The target is an Hpt (histidine phosphotransfer) domain-containing protein from Paenibacillus, and the sequence used may represent just one of its domains. The site is a largely helical surface that mixes hydrophobic side chains with polar ones. The binder is a 119-residue nanobody (VHH), numbered sequentially along its chain rather than by an antibody scheme.

Target sequence: MAELKKSKYKRLDMQAAIRRLGDNEVLYDTILHLFVNNHRSVSEEIRLELVAGNRESAIMAAHSFKGAALNVGVSELAGQADSIIRHITVAQLSAVQQLLNELDDQMKEFIELIVEANSK

Starting nanobody: EVQLVESGGGVVQPGGSLRLSCAASGSILRLDIMAWYRQAPGKQRELVALILGGEIIDSADSVKGRFTISRVNAKDTVYLQMNSLRPEDTALYYCYMLRVFPDGYTQYWGQGTLVTVSS

Modelled complex:
């Protein structure tokens, strides 16, 4: 938690998410780890659906990730998911690949922050 | 949708014991987070104990060693065993569930069951 608070992720977004859980930081940390476990491979999931020609499934995966990111108060990741959705919708696939690379980098950084917070 | 119904509240003397039950109208899933909260008159609602799967992951310092949360998924029921009760444990006790979905989570609250500790 302390390392995540010091990161580039907005403290107000996280505080709002914790407030929605009744100010229970242990519950929030639990949900945050579930978010990571559920979505750590989201970029690869989207890539595979696009390669398979399943554009609707790729959009659904990005939508689920966006909703989950908003729930845990990581609006930066939700914004990236939103951009990916828009570009898939208009079939700008070269732009989508660059956006997925950016999401990969951001997810790795976010996961490292979560792992460092738990290296006790 | 899930409905949570508490039972087992009542009036008990200091030092006594009570067991609260919470029945869920639907199935309790393995990854559902279950908890008990309480609200005393004039105070904010506070967490009592929190369980994920079979593991207690949080409890209030004020009830540590006296209260134990447990769950029996085959019965879709969560319990709170309250021992060594004190007057300050007097409160409305709420059952709580948080269920995680791929796109977020939903919180469910029971109506509450009253526990009064007085002689």
């Amino acid at each position: 938690m302390a390392e995540l608070k010091k990161s580039k992720y907005k403290r107000l977004d996280m505080q709002a998410a914790i407030r929605r859980l009744g100010d229970n930081e242990v519950l929030y940390d639990t949900i945050l780890h579930l978010f990571v476990n559920n979505h750590r491979s989201v970029s690869e999931e989207i890539r595979l659906e696009l390669v398979a020609g399943n554009r609707e499934s790729a959009i659904m995966a990005a939508h689920s990730f966006k909703g989950a990111a908003l729930n845990v108060g990581v609006s930066e990741l939700a914004g990236q998911a939103d951009s990916i959705i828009r570009h898939i919708t208009v079939a700008q696939l070269s732009a989508v690949q660059q956006l997925l690379n950016e999401l990969d980098d951001q997810m790795k950084e976010f996961i490292e922050l979560i792992v460092e917070a738990n290296s006790k | 949708e899930v409905q949570l119904v508490e039972s087992g509240g009542g009036v008990v003397q200091p030092g006594g014991s009570l067991r609260l039950s919470c029945a869920a109208s639907g199935s309790i899933l393995r990854l559902d987070i279950m908890a008990w909260y309480r609200q005393a008159p004039g105070k904010q609602r506070e967490l009592v104990a929190l369980i994920l799967g079979g593991e207690i992951i949080d409890s209030a310092d004020s009830v540590k060693g006296r209260f134990t949360i447990s769950r029996v998924n085959a019965k879709d029921t969560v319990y709170l065993q309250m021992n060594s009760l004190r007057p300050e444990d007097t409160a409305l006790y709420y059952c709580y569930m948080l269920r995680v979905f791929p796109d977020g989570y939903t919180q469910y609250w029971g109506q509450g069951t009253l526990v009064t500790v007085s002689s």

Each round makes one mutation in the parent, the best nanobody so far, and compares the two. Every structure, and every gain, loss or lack of change in binding, is a computed estimate rather than a measurement.

## Round 1: Y96F

Y96F, in CDR3, makes predicted binding much weaker. The parent's tyrosine packs against target L27, whereas the variant has no reliably modelled pose. Phenylalanine keeps the ring and lacks only the hydroxyl, so that group may matter, although the contacts do not show why.

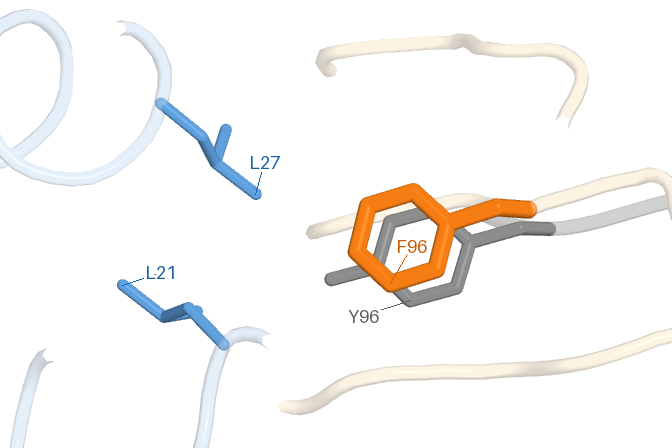
Y96F near target L21 and L27, with the old side chain in gray, the new one in orange and target residues in blue. Each close-up shows one of several predicted models, with close polar atoms joined by dashes; only those that persist from model to model count as bonds in the text.

## Round 2: Y105Q

With Y105Q in CDR3, predicted binding is far weaker. Y105 lies against target L21, I31 and N71, and the glutamine variant cannot be placed with confidence. A flexible, polar amide is probably a poor substitute for a broad ring on this partly hydrophobic patch.

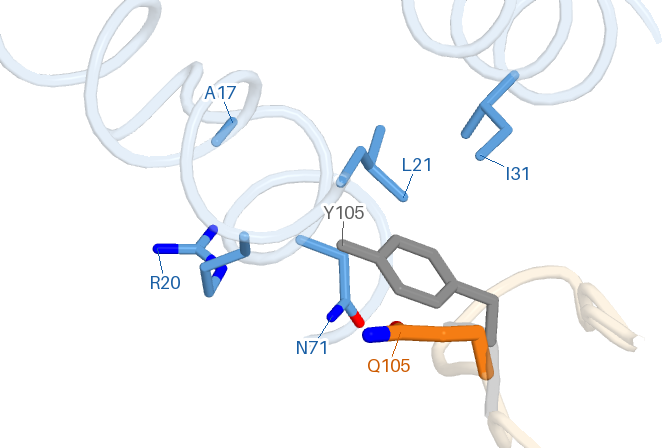
Y105Q, laid onto the parent's pose, with target A17, R20, L21, I31 and N71.

## Round 3: G104I

The CDR3 mutation G104I greatly weakens predicted binding. The glycine only grazes target A68 and N71, and isoleucine leaves the pose uncertain. The loop may lack room for a side chain here, or need a backbone conformation that glycine adopts most easily.

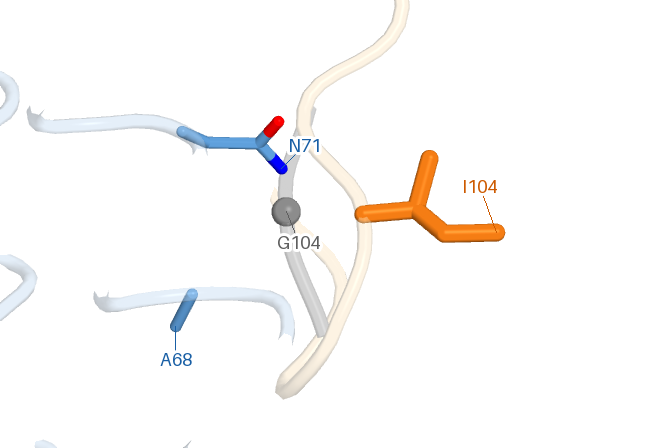
G104I beside target A68 and N71.

## Round 4: L52N

Predicted binding is much weaker after L52N in CDR2. Leucine makes only marginal contact with target T30, yet no dependable complex emerges with asparagine. The change from a nonpolar side chain to a small polar one suggests that hydrophobic surface is useful at this position.

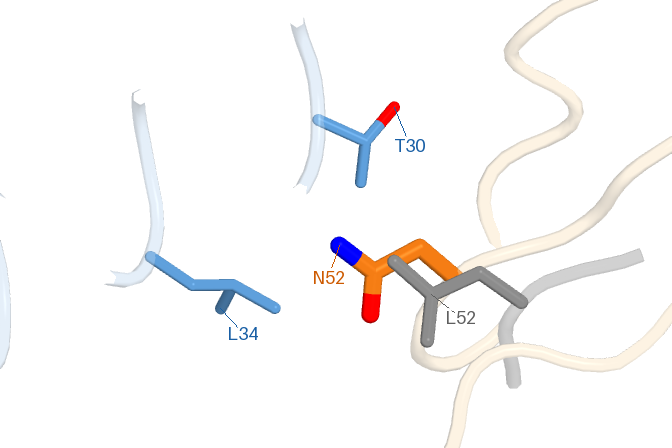
L52N with target T30 and L34.

## Round 5: D103L

D103L, in CDR3, gives far weaker predicted binding. D103 rests against target S64, and its backbone hydrogen-bonds to the backbone of target A68. The leucine variant has no trustworthy pose. Leucine could in principle make the same backbone bond, so the aspartate side chain may help shape the loop or better suit the polar serine.

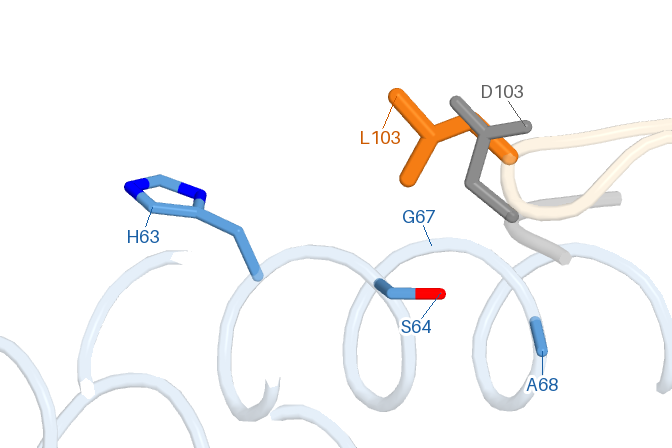
D103L with target H63, S64, G67 and A68.

## Round 6: I57V

Introducing I57V in CDR2 weakens predicted binding. Isoleucine packs against target T30, while valine only brushes target V26 and T30. Both side chains are hydrophobic and beta-branched, so the likely cost is the reach lost with one carbon.

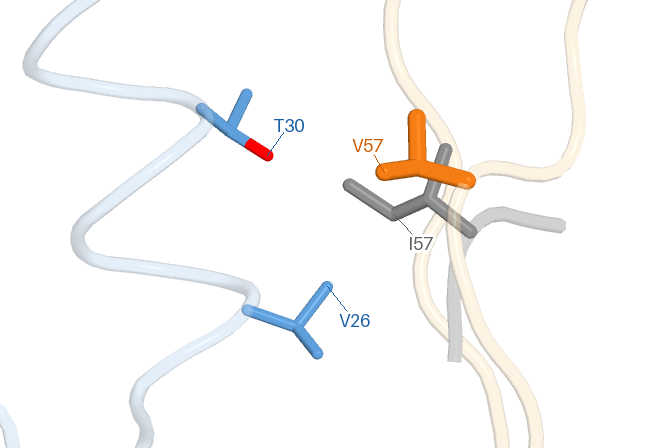
I57V next to target V26 and T30.

## Round 7: D58S

D58S in CDR2 leaves predicted binding much weaker. Aspartate sits against target V26, which the shorter serine scarcely reaches, and nanobody I57 loses its packing on target T30. Nanobody I33 gains contact with target L34, and D103 gains a backbone hydrogen bond to target N71. These additions apparently do not make up for the looser CDR2 contact.

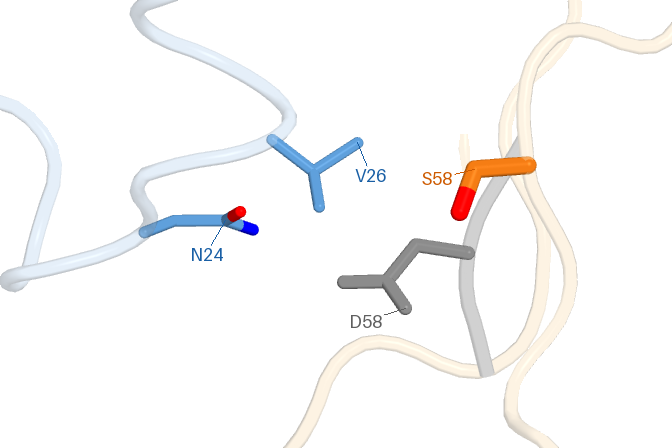
D58S with target N24 and V26.

## Round 8: L50I

For L50I in CDR2, predicted binding is weaker. Both leucine and isoleucine pack against target L27, so the contacts do not explain the difference. Moving the branch closer to the backbone may give a less comfortable fit at the same volume.

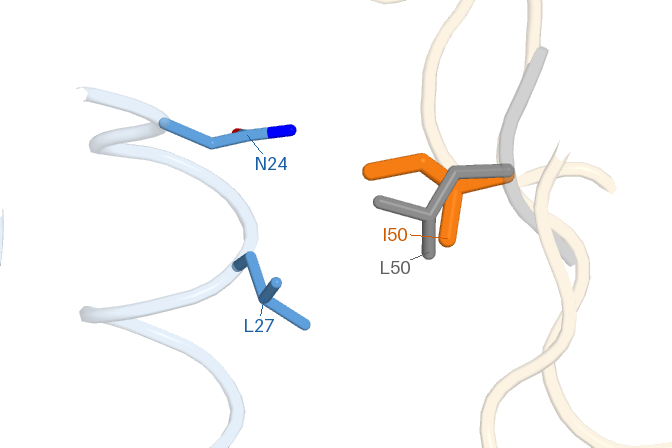
L50I near target N24 and L27.

## Round 9: G104P

G104P in CDR3 results in much weaker predicted binding. Glycine's light contact with target A68 and N71 gives way to an uncertain pose. Proline both adds bulk and restricts the backbone, so, as with isoleucine, the loop seems to need glycine's small size or flexibility.

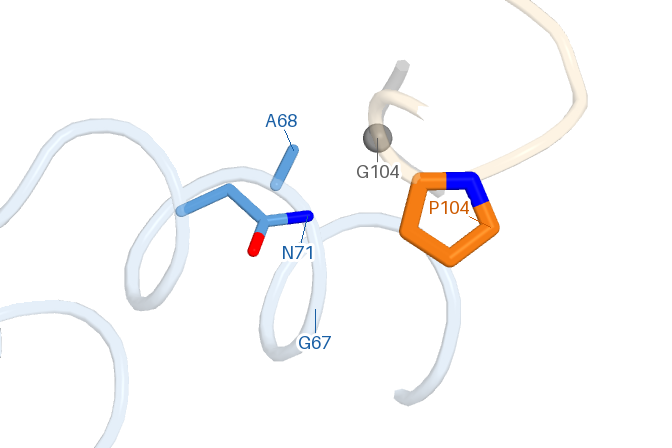
G104P with target G67, A68 and N71.

## Round 10: Q107E

Predicted binding becomes far weaker with Q107E in CDR3. The glutamine hydrogen-bonds to the backbone of target R20, and the glutamate variant yields no convincing pose. Glutamate has nearly the same shape, but it carries a negative charge and cannot donate a side-chain hydrogen bond. Either difference could be unfavorable beside a backbone carbonyl.

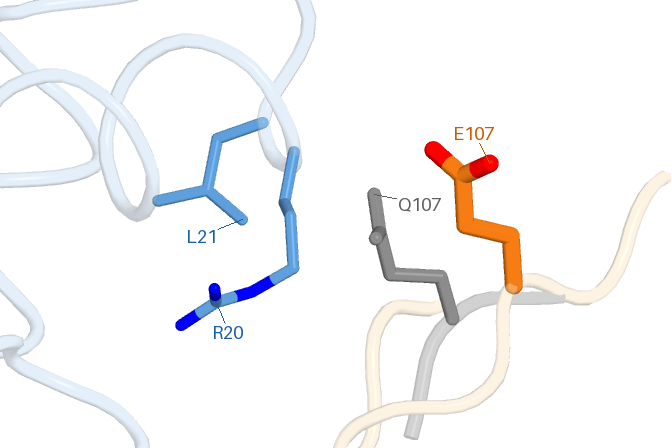
Q107E beside target R20 and L21.

## Round 11: V100Y

V100Y, in CDR3, leaves predicted binding essentially unchanged. Valine is in only faint contact with target L34 and N38, whereas tyrosine packs against that leucine. The position evidently has room for a ring, but the added contact brings no clear benefit. The mutation is not kept, and the starting nanobody remains the parent.

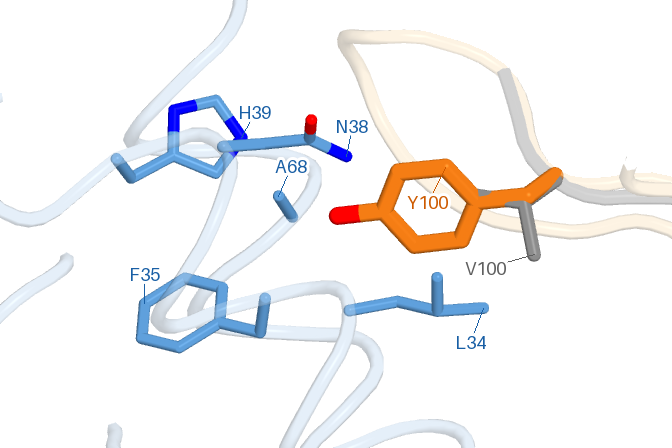
V100Y with target L34, F35, N38, H39 and A68.

## Round 12: D103P

The CDR3 mutation D103P makes predicted binding much weaker. Aspartate's packing on target S64 and its backbone bond to target A68 give way to a complex that cannot be modelled reliably. Proline lacks a backbone NH and stiffens the loop. Since leucine also fares badly, however, losing the aspartate side chain may be the shared cause.

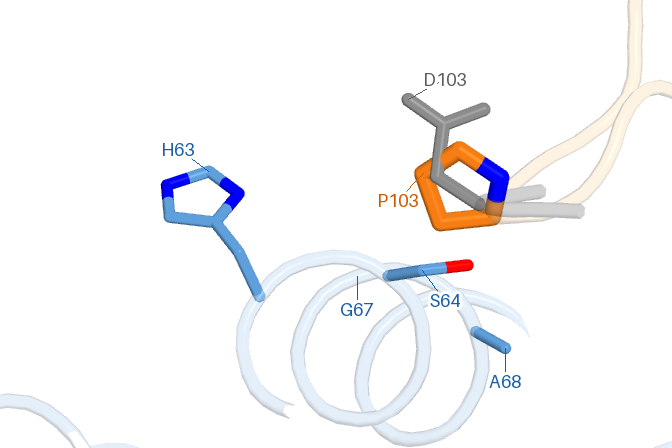
D103P with target H63, S64, G67 and A68.

## Round 13: Y96V

With Y96V in CDR3, predicted binding is far weaker. The tyrosine that packs against target L27 becomes a much shorter side chain, and the pose is no longer well defined. Together with Y96F, this suggests that hydrophobic character alone is not enough here and that the whole tyrosine matters.

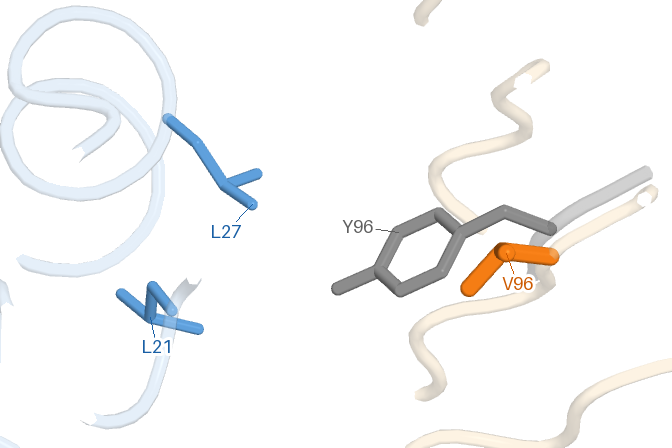
Y96V near target L21 and L27.

## Round 14: L52Y

L52Y in CDR2 makes predicted binding stronger. Where leucine only skims target T30, tyrosine packs against it, and nanobody I57 gains contact with target V26. The larger ring probably fills space that leucine leaves open, in keeping with the poor result for the small, polar asparagine. Nanobody Q107 loses its hydrogen bond to the backbone of target R20, so that bond appears dispensable in this variant, which becomes the new parent.

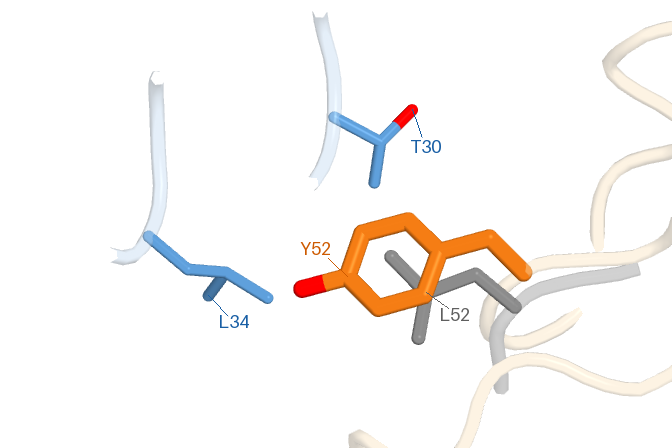
L52Y with target T30 and L34.

## Round 15: Y52F

Predicted binding is stronger with Y52F in CDR2. Phenylalanine retains the tyrosine's contact with target T30 and also packs against target L34. Without the hydroxyl, the ring can plausibly settle closer to that nonpolar leucine. F52 is carried forward in the new parent.

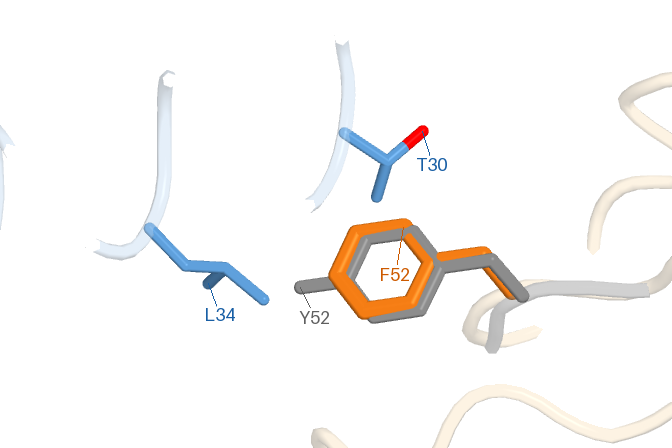
Y52F with target T30 and L34.

## Round 16: Y105F

Y105F in CDR3 gives much weaker predicted binding. Both rings pack against target L21, I31 and N71, but the parent's backbone hydrogen bond from this position to target N71 is absent in the variant. Nanobody Q107 regains its bond to the backbone of target R20, which does not compensate. The hydroxyl may help seat the ring and the surrounding loop, though the contacts show no direct partner for it. With Y105Q, this suggests that neither a polar group nor a ring suffices alone.

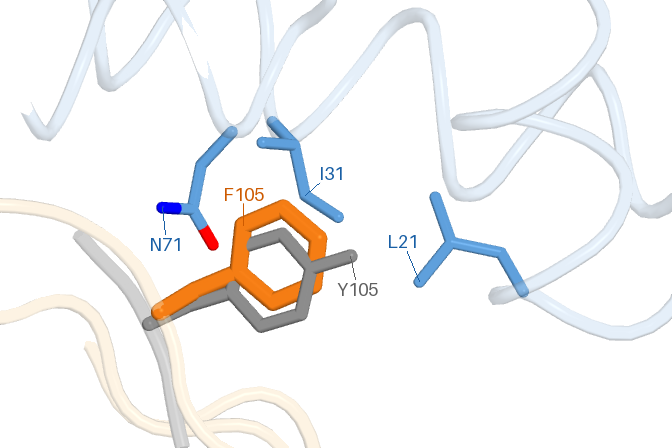
Y105F among target L21, I31 and N71.

## Round 17: L50F

After L50F in CDR2, predicted binding is far weaker. Leucine packs against target L27, while the phenylalanine variant has no credible pose. The ring may crowd this part of the interface. As isoleucine is also unfavorable, the position seems sensitive to both size and branching.

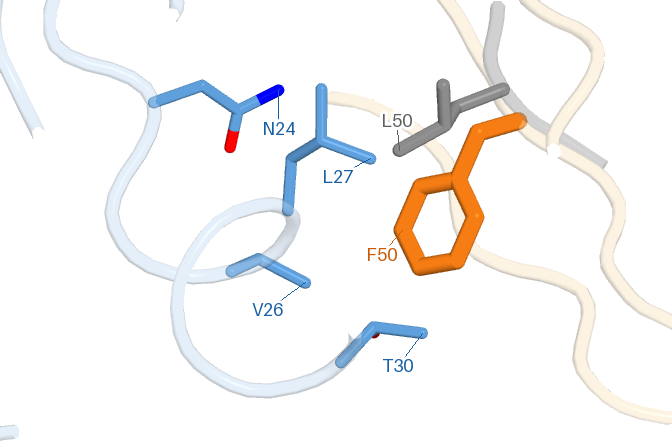
L50F with target N24, V26, L27 and T30.

## The final design

The best design is the round 15 variant, which differs from the start only by L52F, reached by way of tyrosine. Its predicted binding is much stronger than that of the starting nanobody, and its interface is modelled with moderate confidence.

Final nanobody: EVQLVESGGGVVQPGGSLRLSCAASGSILRLDIMAWYRQAPGKQRELVALIFGGEIIDSADSVKGRFTISRVNAKDTVYLQMNSLRPEDTALYYCYMLRVFPDGYTQYWGQGTLVTVSS

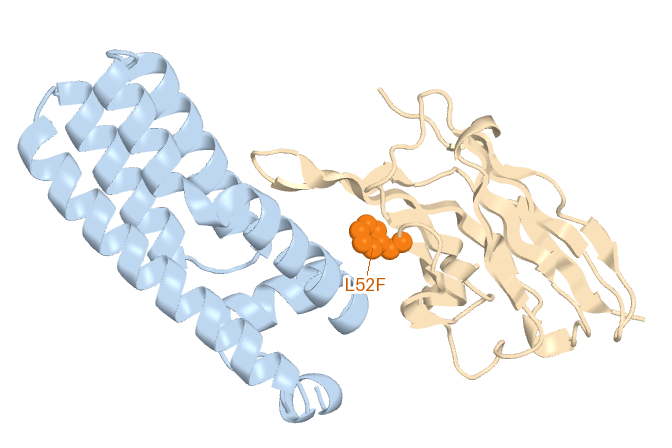
The whole final complex, with the target in pale blue, the nanobody in pale orange and the side chain that differs from the start as orange spheres.

## What the predictions favor at this site

The modelled interface centers on a helical stretch of the target comprising V26, L27, T30, I31 and L34. Target L27 is surrounded by nanobody I33, L50, Y96 and L98, and the predictions favor keeping leucine at 50 and tyrosine at 96. Target T30 and L34 are best served by a large nonpolar ring at nanobody position 52, with phenylalanine ahead of tyrosine, then leucine, then asparagine. Nanobody L31 and V100 also cover target L34, although a ring at 100 adds no clear benefit. Nanobody I57 and D58 meet target V26 and fare better than their shorter replacements.

CDR3 supplies the rest of the interface. The backbones of nanobody P102, D103 and Y105 hydrogen-bond to target H39, A68 and N71, respectively, and the Y105 ring covers target L21 and I31. Here the predictions favor aspartate at 103, glycine at 104 and tyrosine at 105. Glutamine is preferred to glutamate at 107, even though its hydrogen bond is absent from the final model.

The changes to avoid are removing the hydroxyl from nanobody Y96 or Y105, placing bulky hydrophobic residues or proline at 103 or 104, reshaping L50, shortening I57 or D58, and putting a small polar residue at 52. Among the mutations tried, stronger predicted binding comes only from aromatic packing at position 52, against target T30 and L34.